Student: The target is a VapC family toxin from a type II toxin-antitoxin system of an unclassified Rhizobium, and the binder is a nanobody, numbered sequentially along its chain.

Target: MIVDSCILIDVSRGNQAALNFLLHQNERPAISMLTVVEVMRGVRKTSEETLFRALFEKMACVPVDLDISLRAGEYLRRYGPSHGVDLVDAVIASTAISMQKPLATLNLKHFPMFPDLARPY

Starting nanobody: QVQLQESGGGLVQAGGSLRLSCAASGSIASFFAMGWYRQAPGKQRELVAVIIDKAQMSADSVKGRFTISRDNAKNTVYLQMDSLRPEDTAVYYCNAVELGEGWESYWGQGTQVTVSS

Folding the sequences together gives this model.
Amino acid sequence: MIVDSCILIDVSRGNQAALNFLLHQNERPAISMLTVVEVMRGVRKTSEETLFRALFEKMACVPVDLDISLRAGEYLRRYGPSHGVDLVDAVIASTAISMQKPLATLNLKHFPMFPDLARPY
Amino acid sequence: QVQLQESGGGLVQAGGSLRLSCAASGSIASFFAMGWYRQAPGKQRELVAVIIDKAQMSADSVKGRFTISRDNAKNTVYLQMDSLRPEDTAVYYCNAVELGEGWESYWGQGTQVTVSS
């Protein structure tokens, strides 16, 4: 499972559905390194930083390689203006393809390349 | 294999207090997350409170009334339940999550809490 930043942000706010989802996966959840950057940019409190550092130490943090980058560029070209797909969305989507793992996100409209995507909670 | 055992449940009048304990057969310092869940008759199991590292979080329905804590020396996690209400009546389950080969989750057998009006 590749996890989008919106889920981690919900966890940091004590959202019960997000906590249930993240803590009870059958396998170690994964995130893009760009998700780490995105989440850490938004940190406002030491308690949030402590939580996110603990989560990142236990999750599979996936680096952005050439294959992921090339596919993300194609997604941005195809879906950028029409669907509001930004760089991080495209990299996350490409990472899910490369890892052959499903994507978990609340922002379904940002992932038009996955037409059957459903909210995890 | 880790085993979790809950205790401290029982019958209590509304407005009262209980302290639930969850004893682990191994060191709780190795667990990434530990928490309390509850399931009322005919309801889905819901998260009540969780500790992830030093961060404590609780459900909105119990915020300000329930406090989760851990004692690593005693290998025990506690749920202090104050200002109890009849809607808090449920079976309370202890949960622990650790990173093994994957994401490993352990559950206790549950302890009944009944709050009478």

What is the site like?

Tutor: Target helices supply a hydrophobic patch of L19, L23, L51 and L55, bordered by Q16 and K58, beside a loop running from H24 to P29. The nanobody meets it with all three CDRs and part of its framework. Every structure and binding verdict here comes from computation, with nothing measured.

Student: Would V50→Y/D53→V/G102→A disrupt binding?

Tutor: Yes, predicted binding weakens. V50 in CDR2 rests on target L19, whereas tyrosine finds no steady partner, perhaps being too bulky. V53 keeps the contact with target A54, and position 102 stays unengaged. The starting design remains the incumbent, our best so far.

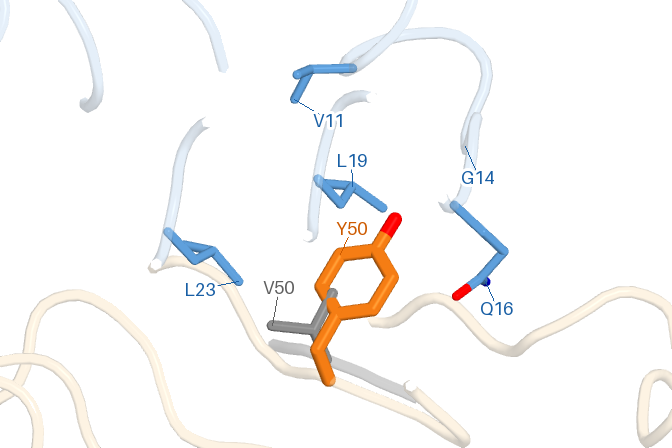
V50→Y near target L19 and L23, with the old side chain gray, the new one orange and target residues blue. In every panel, a dashed line is a polar contact in that particular model; the discussion ignores those that don't recur across predictions.

Student: What affinity change is expected for A59→R?

Tutor: None to speak of is predicted. This CDR2 residue goes from touching target Q16 to hydrogen bonding with it, but binder W103 loses its hold on target K58 and the L23 backbone. These may cancel, and the incumbent stays.

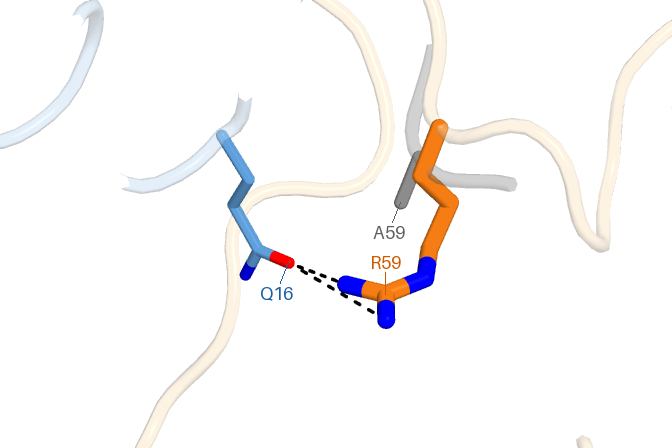
A59→R beside target Q16.

Student: Should I expect F32→W/I52→W/M57→F to leave binding intact, or change it?

Tutor: Expect a large change for the worse, with no reliable docking. F32 in CDR1 and I52 and M57 in CDR2 cover target L19, L23, L51 and L55 between them. Enlarging them together may overcrowd that patch.

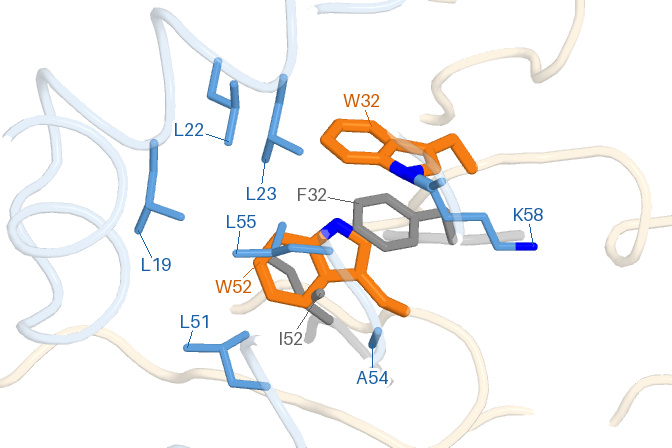
F32→W and I52→W near target L23, L51, L55 and K58.

Student: Would W103→F disrupt binding?

Tutor: No, it enhances predicted binding and becomes the incumbent. Phenylalanine at this CDR3 position cannot make tryptophan's hydrogen bond to the target L23 backbone, but lies against L23, Q25 and E27 through P29. Binder F31 gains a backbone hydrogen bond to target K58, and F32 reaches target M59, so the smaller ring may let CDR1 settle in.

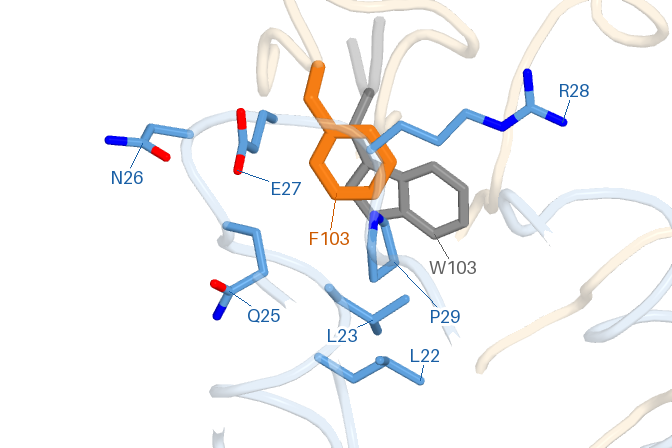
W103→F against target L23 and Q25 through P29.

Student: What is the expected affinity change for S58→Q/F103→W/E104→I?

Tutor: A predicted decrease. Q58 only grazes target Q16, and I104 finds no partner. Tryptophan still covers the target loop, but the previous round's CDR1 gains disappear. We keep F103.

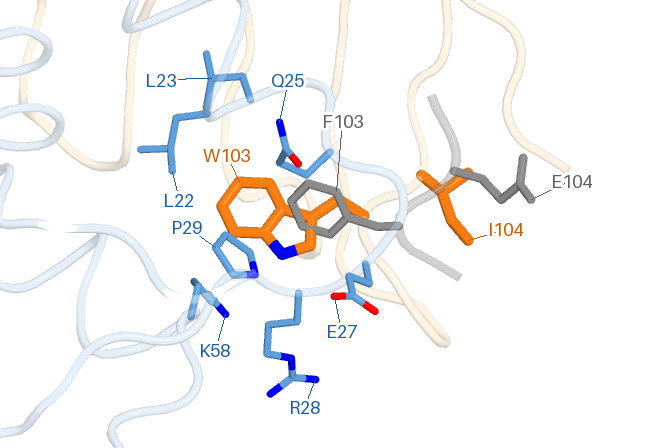
F103→W and E104→I near target L23 and E27 through P29.

Student: Should D53→K/G100→W/S105→T leave binding intact, or change it?

Tutor: Change it, much for the worse in the prediction, with no dependable complex. Lysine might have relieved the like-charge pairing of D53 with target E57, though target K58 is also near. G100 and S105 only brush target R28 and H24. Nothing identifies which substitution does the damage.

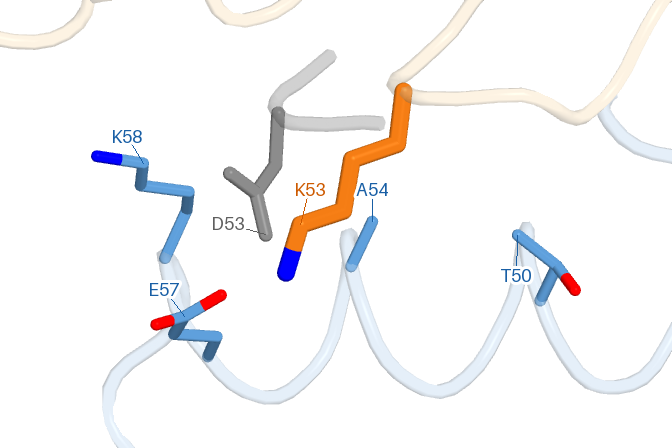
D53→K near target A54, E57 and K58.

Student: Would I52→D/D53→E/S105→T disrupt binding?

Tutor: Yes, severely in the model, which again finds no trustworthy placement. I52, packed against target K58, becomes a charge beside the leucine patch, while E53 remains acidic near target E57. Both are plausible costs, but neither is isolated.

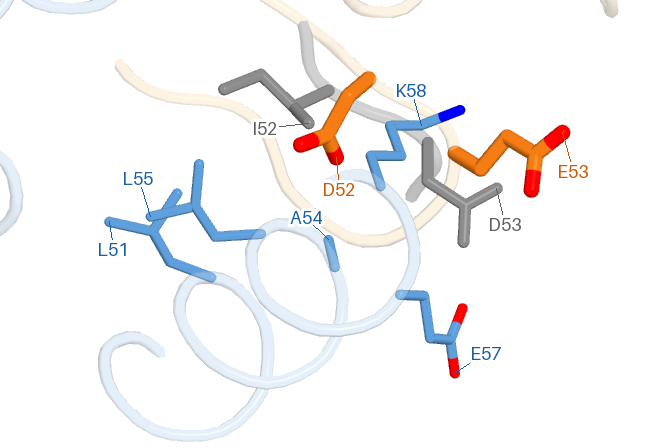
I52→D and D53→E, laid onto the earlier design's pose, near target L51, L55, E57 and K58.

Student: What affinity change is expected for A29→G/F32→E/M57→V?

Tutor: A predicted decrease. F32 spans target L23, P29, L55, K58 and M59, while glutamate keeps only K58, through a salt bridge. V57 retains target L51 but lets go of V11 and L19, and G29 loses a faint touch on target K58. The new charge pairing apparently cannot repay the lost hydrophobic cover.

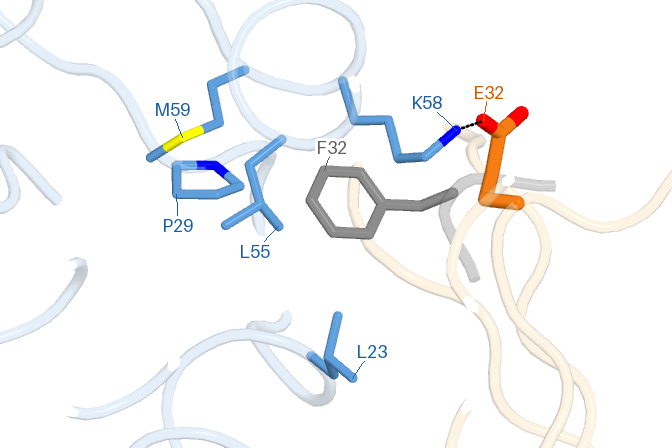
F32→E among target L23, P29, L55, K58 and M59.

Student: Should I expect F31→L/F103→Y/S105→R to leave binding intact, or change it?

Tutor: Expect it to get far worse. R105 gains a hydrogen bond to the target L23 backbone and leans on H24, but Y103 slips off target E27 and R28, and L31 lacks the backbone bond to target K58. Reduced grip on the loop may contribute.

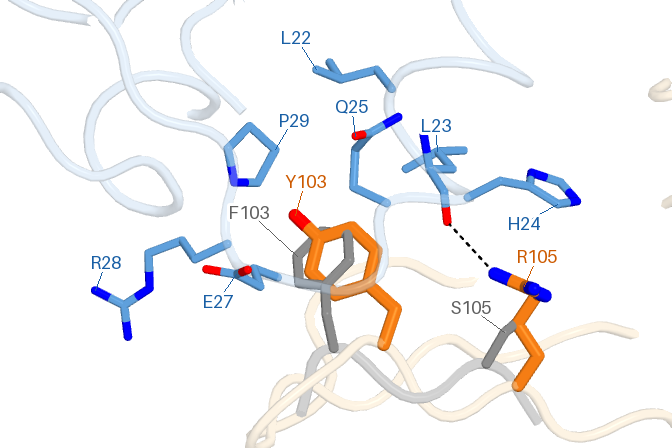
F103→Y and S105→R along target L22 through P29.

Student: Would M57→I/L99→A/G102→E disrupt binding?

Tutor: No, predicted binding improves, and all three pass into the new incumbent. I57 keeps target L19 and L51, though not V11. In CDR3, A99 gives up leucine's contact with target K58, and E102 skims target N26 and E27. Binder E101 now forms a backbone-to-backbone hydrogen bond with target R28. Better seating of CDR3 could explain the gain, but no single substitution can claim it.

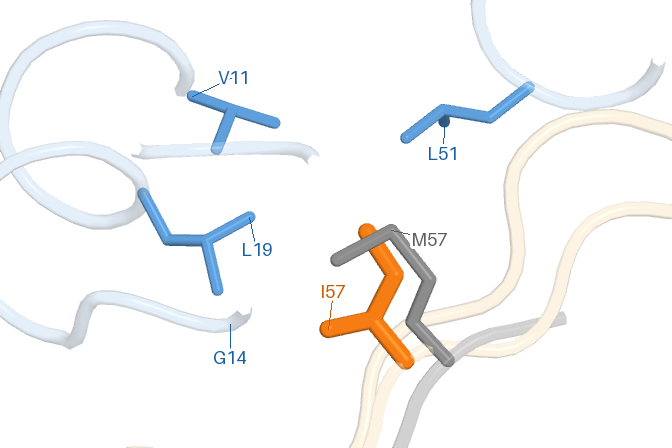
M57→I near target V11, L19 and L51.

Student: What is the expected affinity change for D53→K/N95→G/F103→S?

Tutor: A large predicted decrease. Serine hydrogen bonds to target K58 but abandons the whole surface F103 covered, which is the likeliest cost. K53 rests on target A54, and G95 drops a marginal contact with target H24.

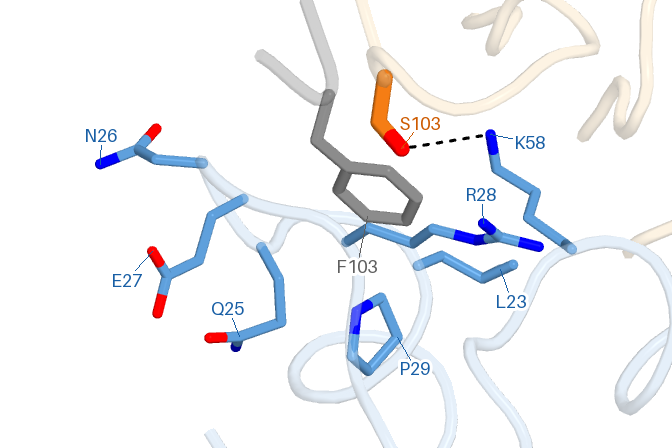
F103→S near target L23, E27 through P29, and K58.

Student: Should F32→D leave binding intact, or change it?

Tutor: Change it, with a steep predicted loss. Like glutamate earlier, aspartate forms a salt bridge with target K58 while leaving L23, P29, L55 and M59. This substitution comes alone, so it more firmly suggests that the site prefers a hydrophobic ring here to a complementary charge.

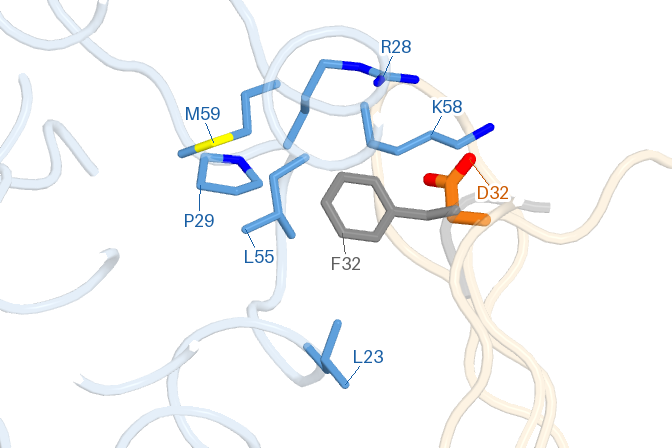
F32→D among target L23, P29, L55, K58 and M59.

Student: Would E104→I disrupt binding?

Tutor: Yes, predicted binding falls sharply. Neither side chain at this CDR3 position touches the target steadily, so direct contacts don't explain it. Binder F31 and I52 lose target K58, and F32 loses target M59, hinting at an indirect shift in fit.

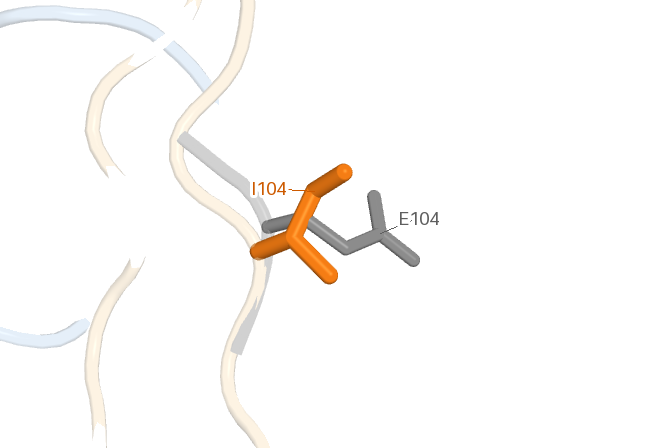
E104→I, with no target residue close enough to be drawn.

Student: What affinity change is expected for F103→N?

Tutor: A large predicted decrease. Asparagine hydrogen bonds to the backbone of target Q25, E27 and R28, but no longer covers L23 or P29. Polar groups must shed water to pair up, so these bonds probably return less than the ring's burial did.

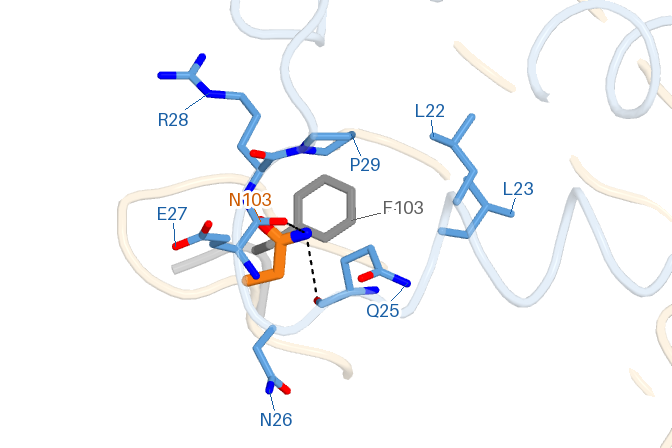
F103→N beside target L23 and Q25 through P29.

Student: Should I expect F32→S/A99→R/F103→Y to leave binding intact, or change it?

Tutor: Expect a drastic worsening, with no credible bound arrangement. Serine removes the ring over the target's hydrophobic patch, R99 brings positive charge near target R28, and tyrosine adds a hydroxyl by the loop. Any of these could contribute.

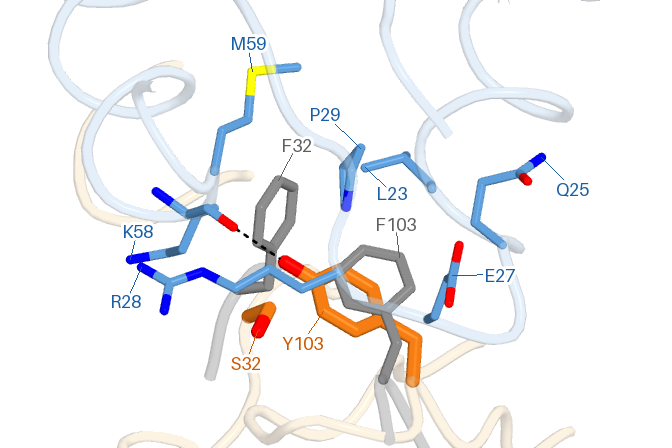
F103→Y and F32→S near target L23, P29, K58 and M59.

Student: Would A55→S disrupt binding?

Tutor: No, predicted binding looks undisturbed. Alanine in CDR2 touches target T50 and L51, and serine stays on L51 and hydrogen bonds to its backbone. CDR1 loses some contact with target K58 and M59, perhaps offsetting that. The incumbent keeps alanine.

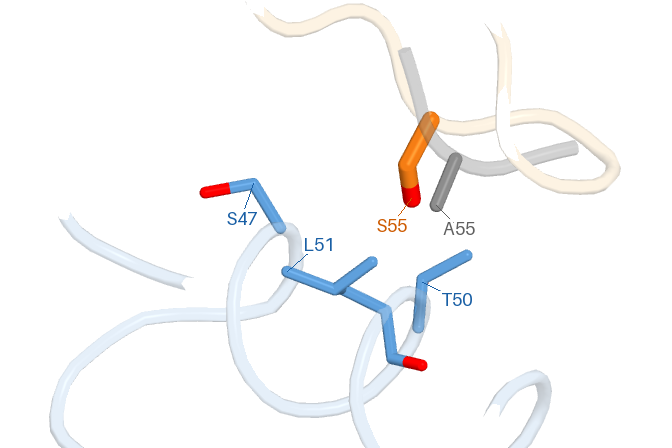
A55→S beside target T50 and L51.

Student: What is the expected affinity change for F31→I/F103→W/E104→I?

Tutor: A predicted increase, making this the incumbent. W103 spreads across target L22, L23, E27 through P29, K58 and M59, and hydrogen bonds to the backbones of E27 and K58. I104 now rests on target N26. I31 makes no steady contact, and F32 withdraws from target L23, L55 and M59, so tryptophan seems to take over part of its role. The same two CDR3 substitutions accompanied a predicted loss in round five, which suggests they depend on their surroundings.

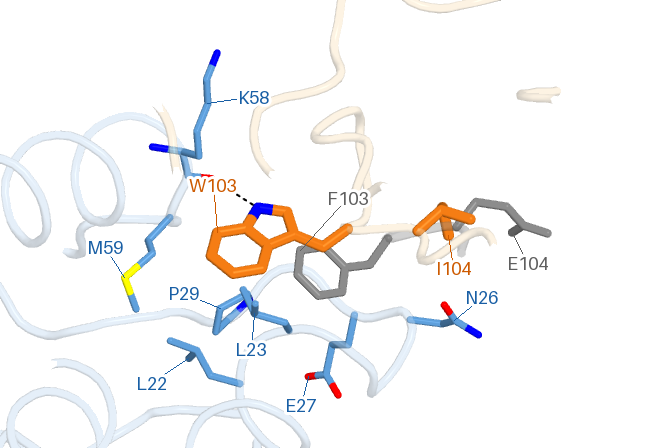
F103→W and E104→I near target L23, N26, P29, K58 and M59.

Student: Should I57→T leave binding intact, or change it?

Tutor: Change it, for the worse in the prediction. Isoleucine now packs against target V11, L19 and L51, while threonine reaches only G14. A shorter, polar side chain probably leaves that hydrophobic corner unfilled, so I57 stays.

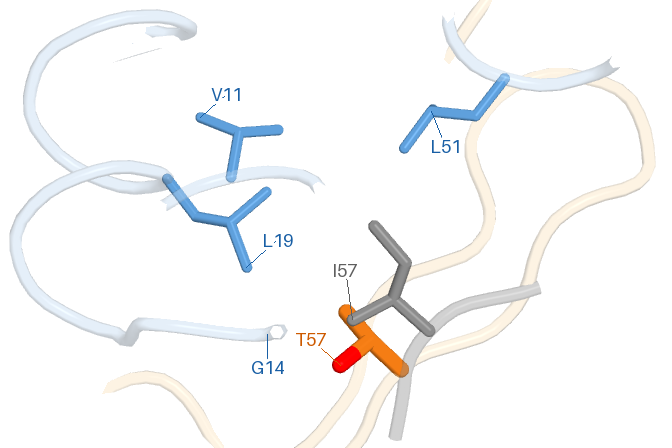
I57→T near target V11, G14, L19 and L51.

Student: Which design is best overall?

Tutor: The one from round seventeen, carrying F31→I/M57→I/L99→A/G102→E/E104→I, with position 103 back at tryptophan. It is predicted to bind far better than the start, through a confidently modelled interface.

Final nanobody: QVQLQESGGGLVQAGGSLRLSCAASGSIASIFAMGWYRQAPGKQRELVAVIIDKAQISADSVKGRFTISRDNAKNTVYLQMDSLRPEDTAVYYCNAVEAGEEWISYWGQGTQVTVSS

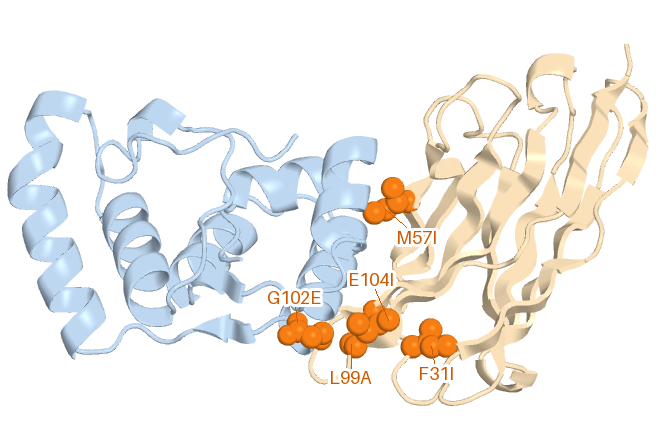
The final complex, with the target pale blue, the binder pale orange and side chains that differ from the start as orange spheres.

Student: So what does this target want from a binder?

Tutor: The predictions favor a large aromatic at binder position 103, covering target L23 and the loop through P29. Phenylalanine or tryptophan can serve, depending on the rest of the design. They also favor phenylalanine at 32, although it ends up touching only target K58, and aliphatic side chains at 52 and 57 against target V11, L19, L51 and L55. Binder position 55 accepts alanine or serine. Around this core, binder Y37, S105 and W107 hold target H24, and binder L47 meets target Q16.

The predictions disfavor acids at 32, small polar residues at 57 or 103, and several bulky replacements over the leucines at once. A new hydrogen bond or salt bridge is generally a poor trade for hydrophobic packing here, and isoleucine at 104 is favored only in combination with other substitutions.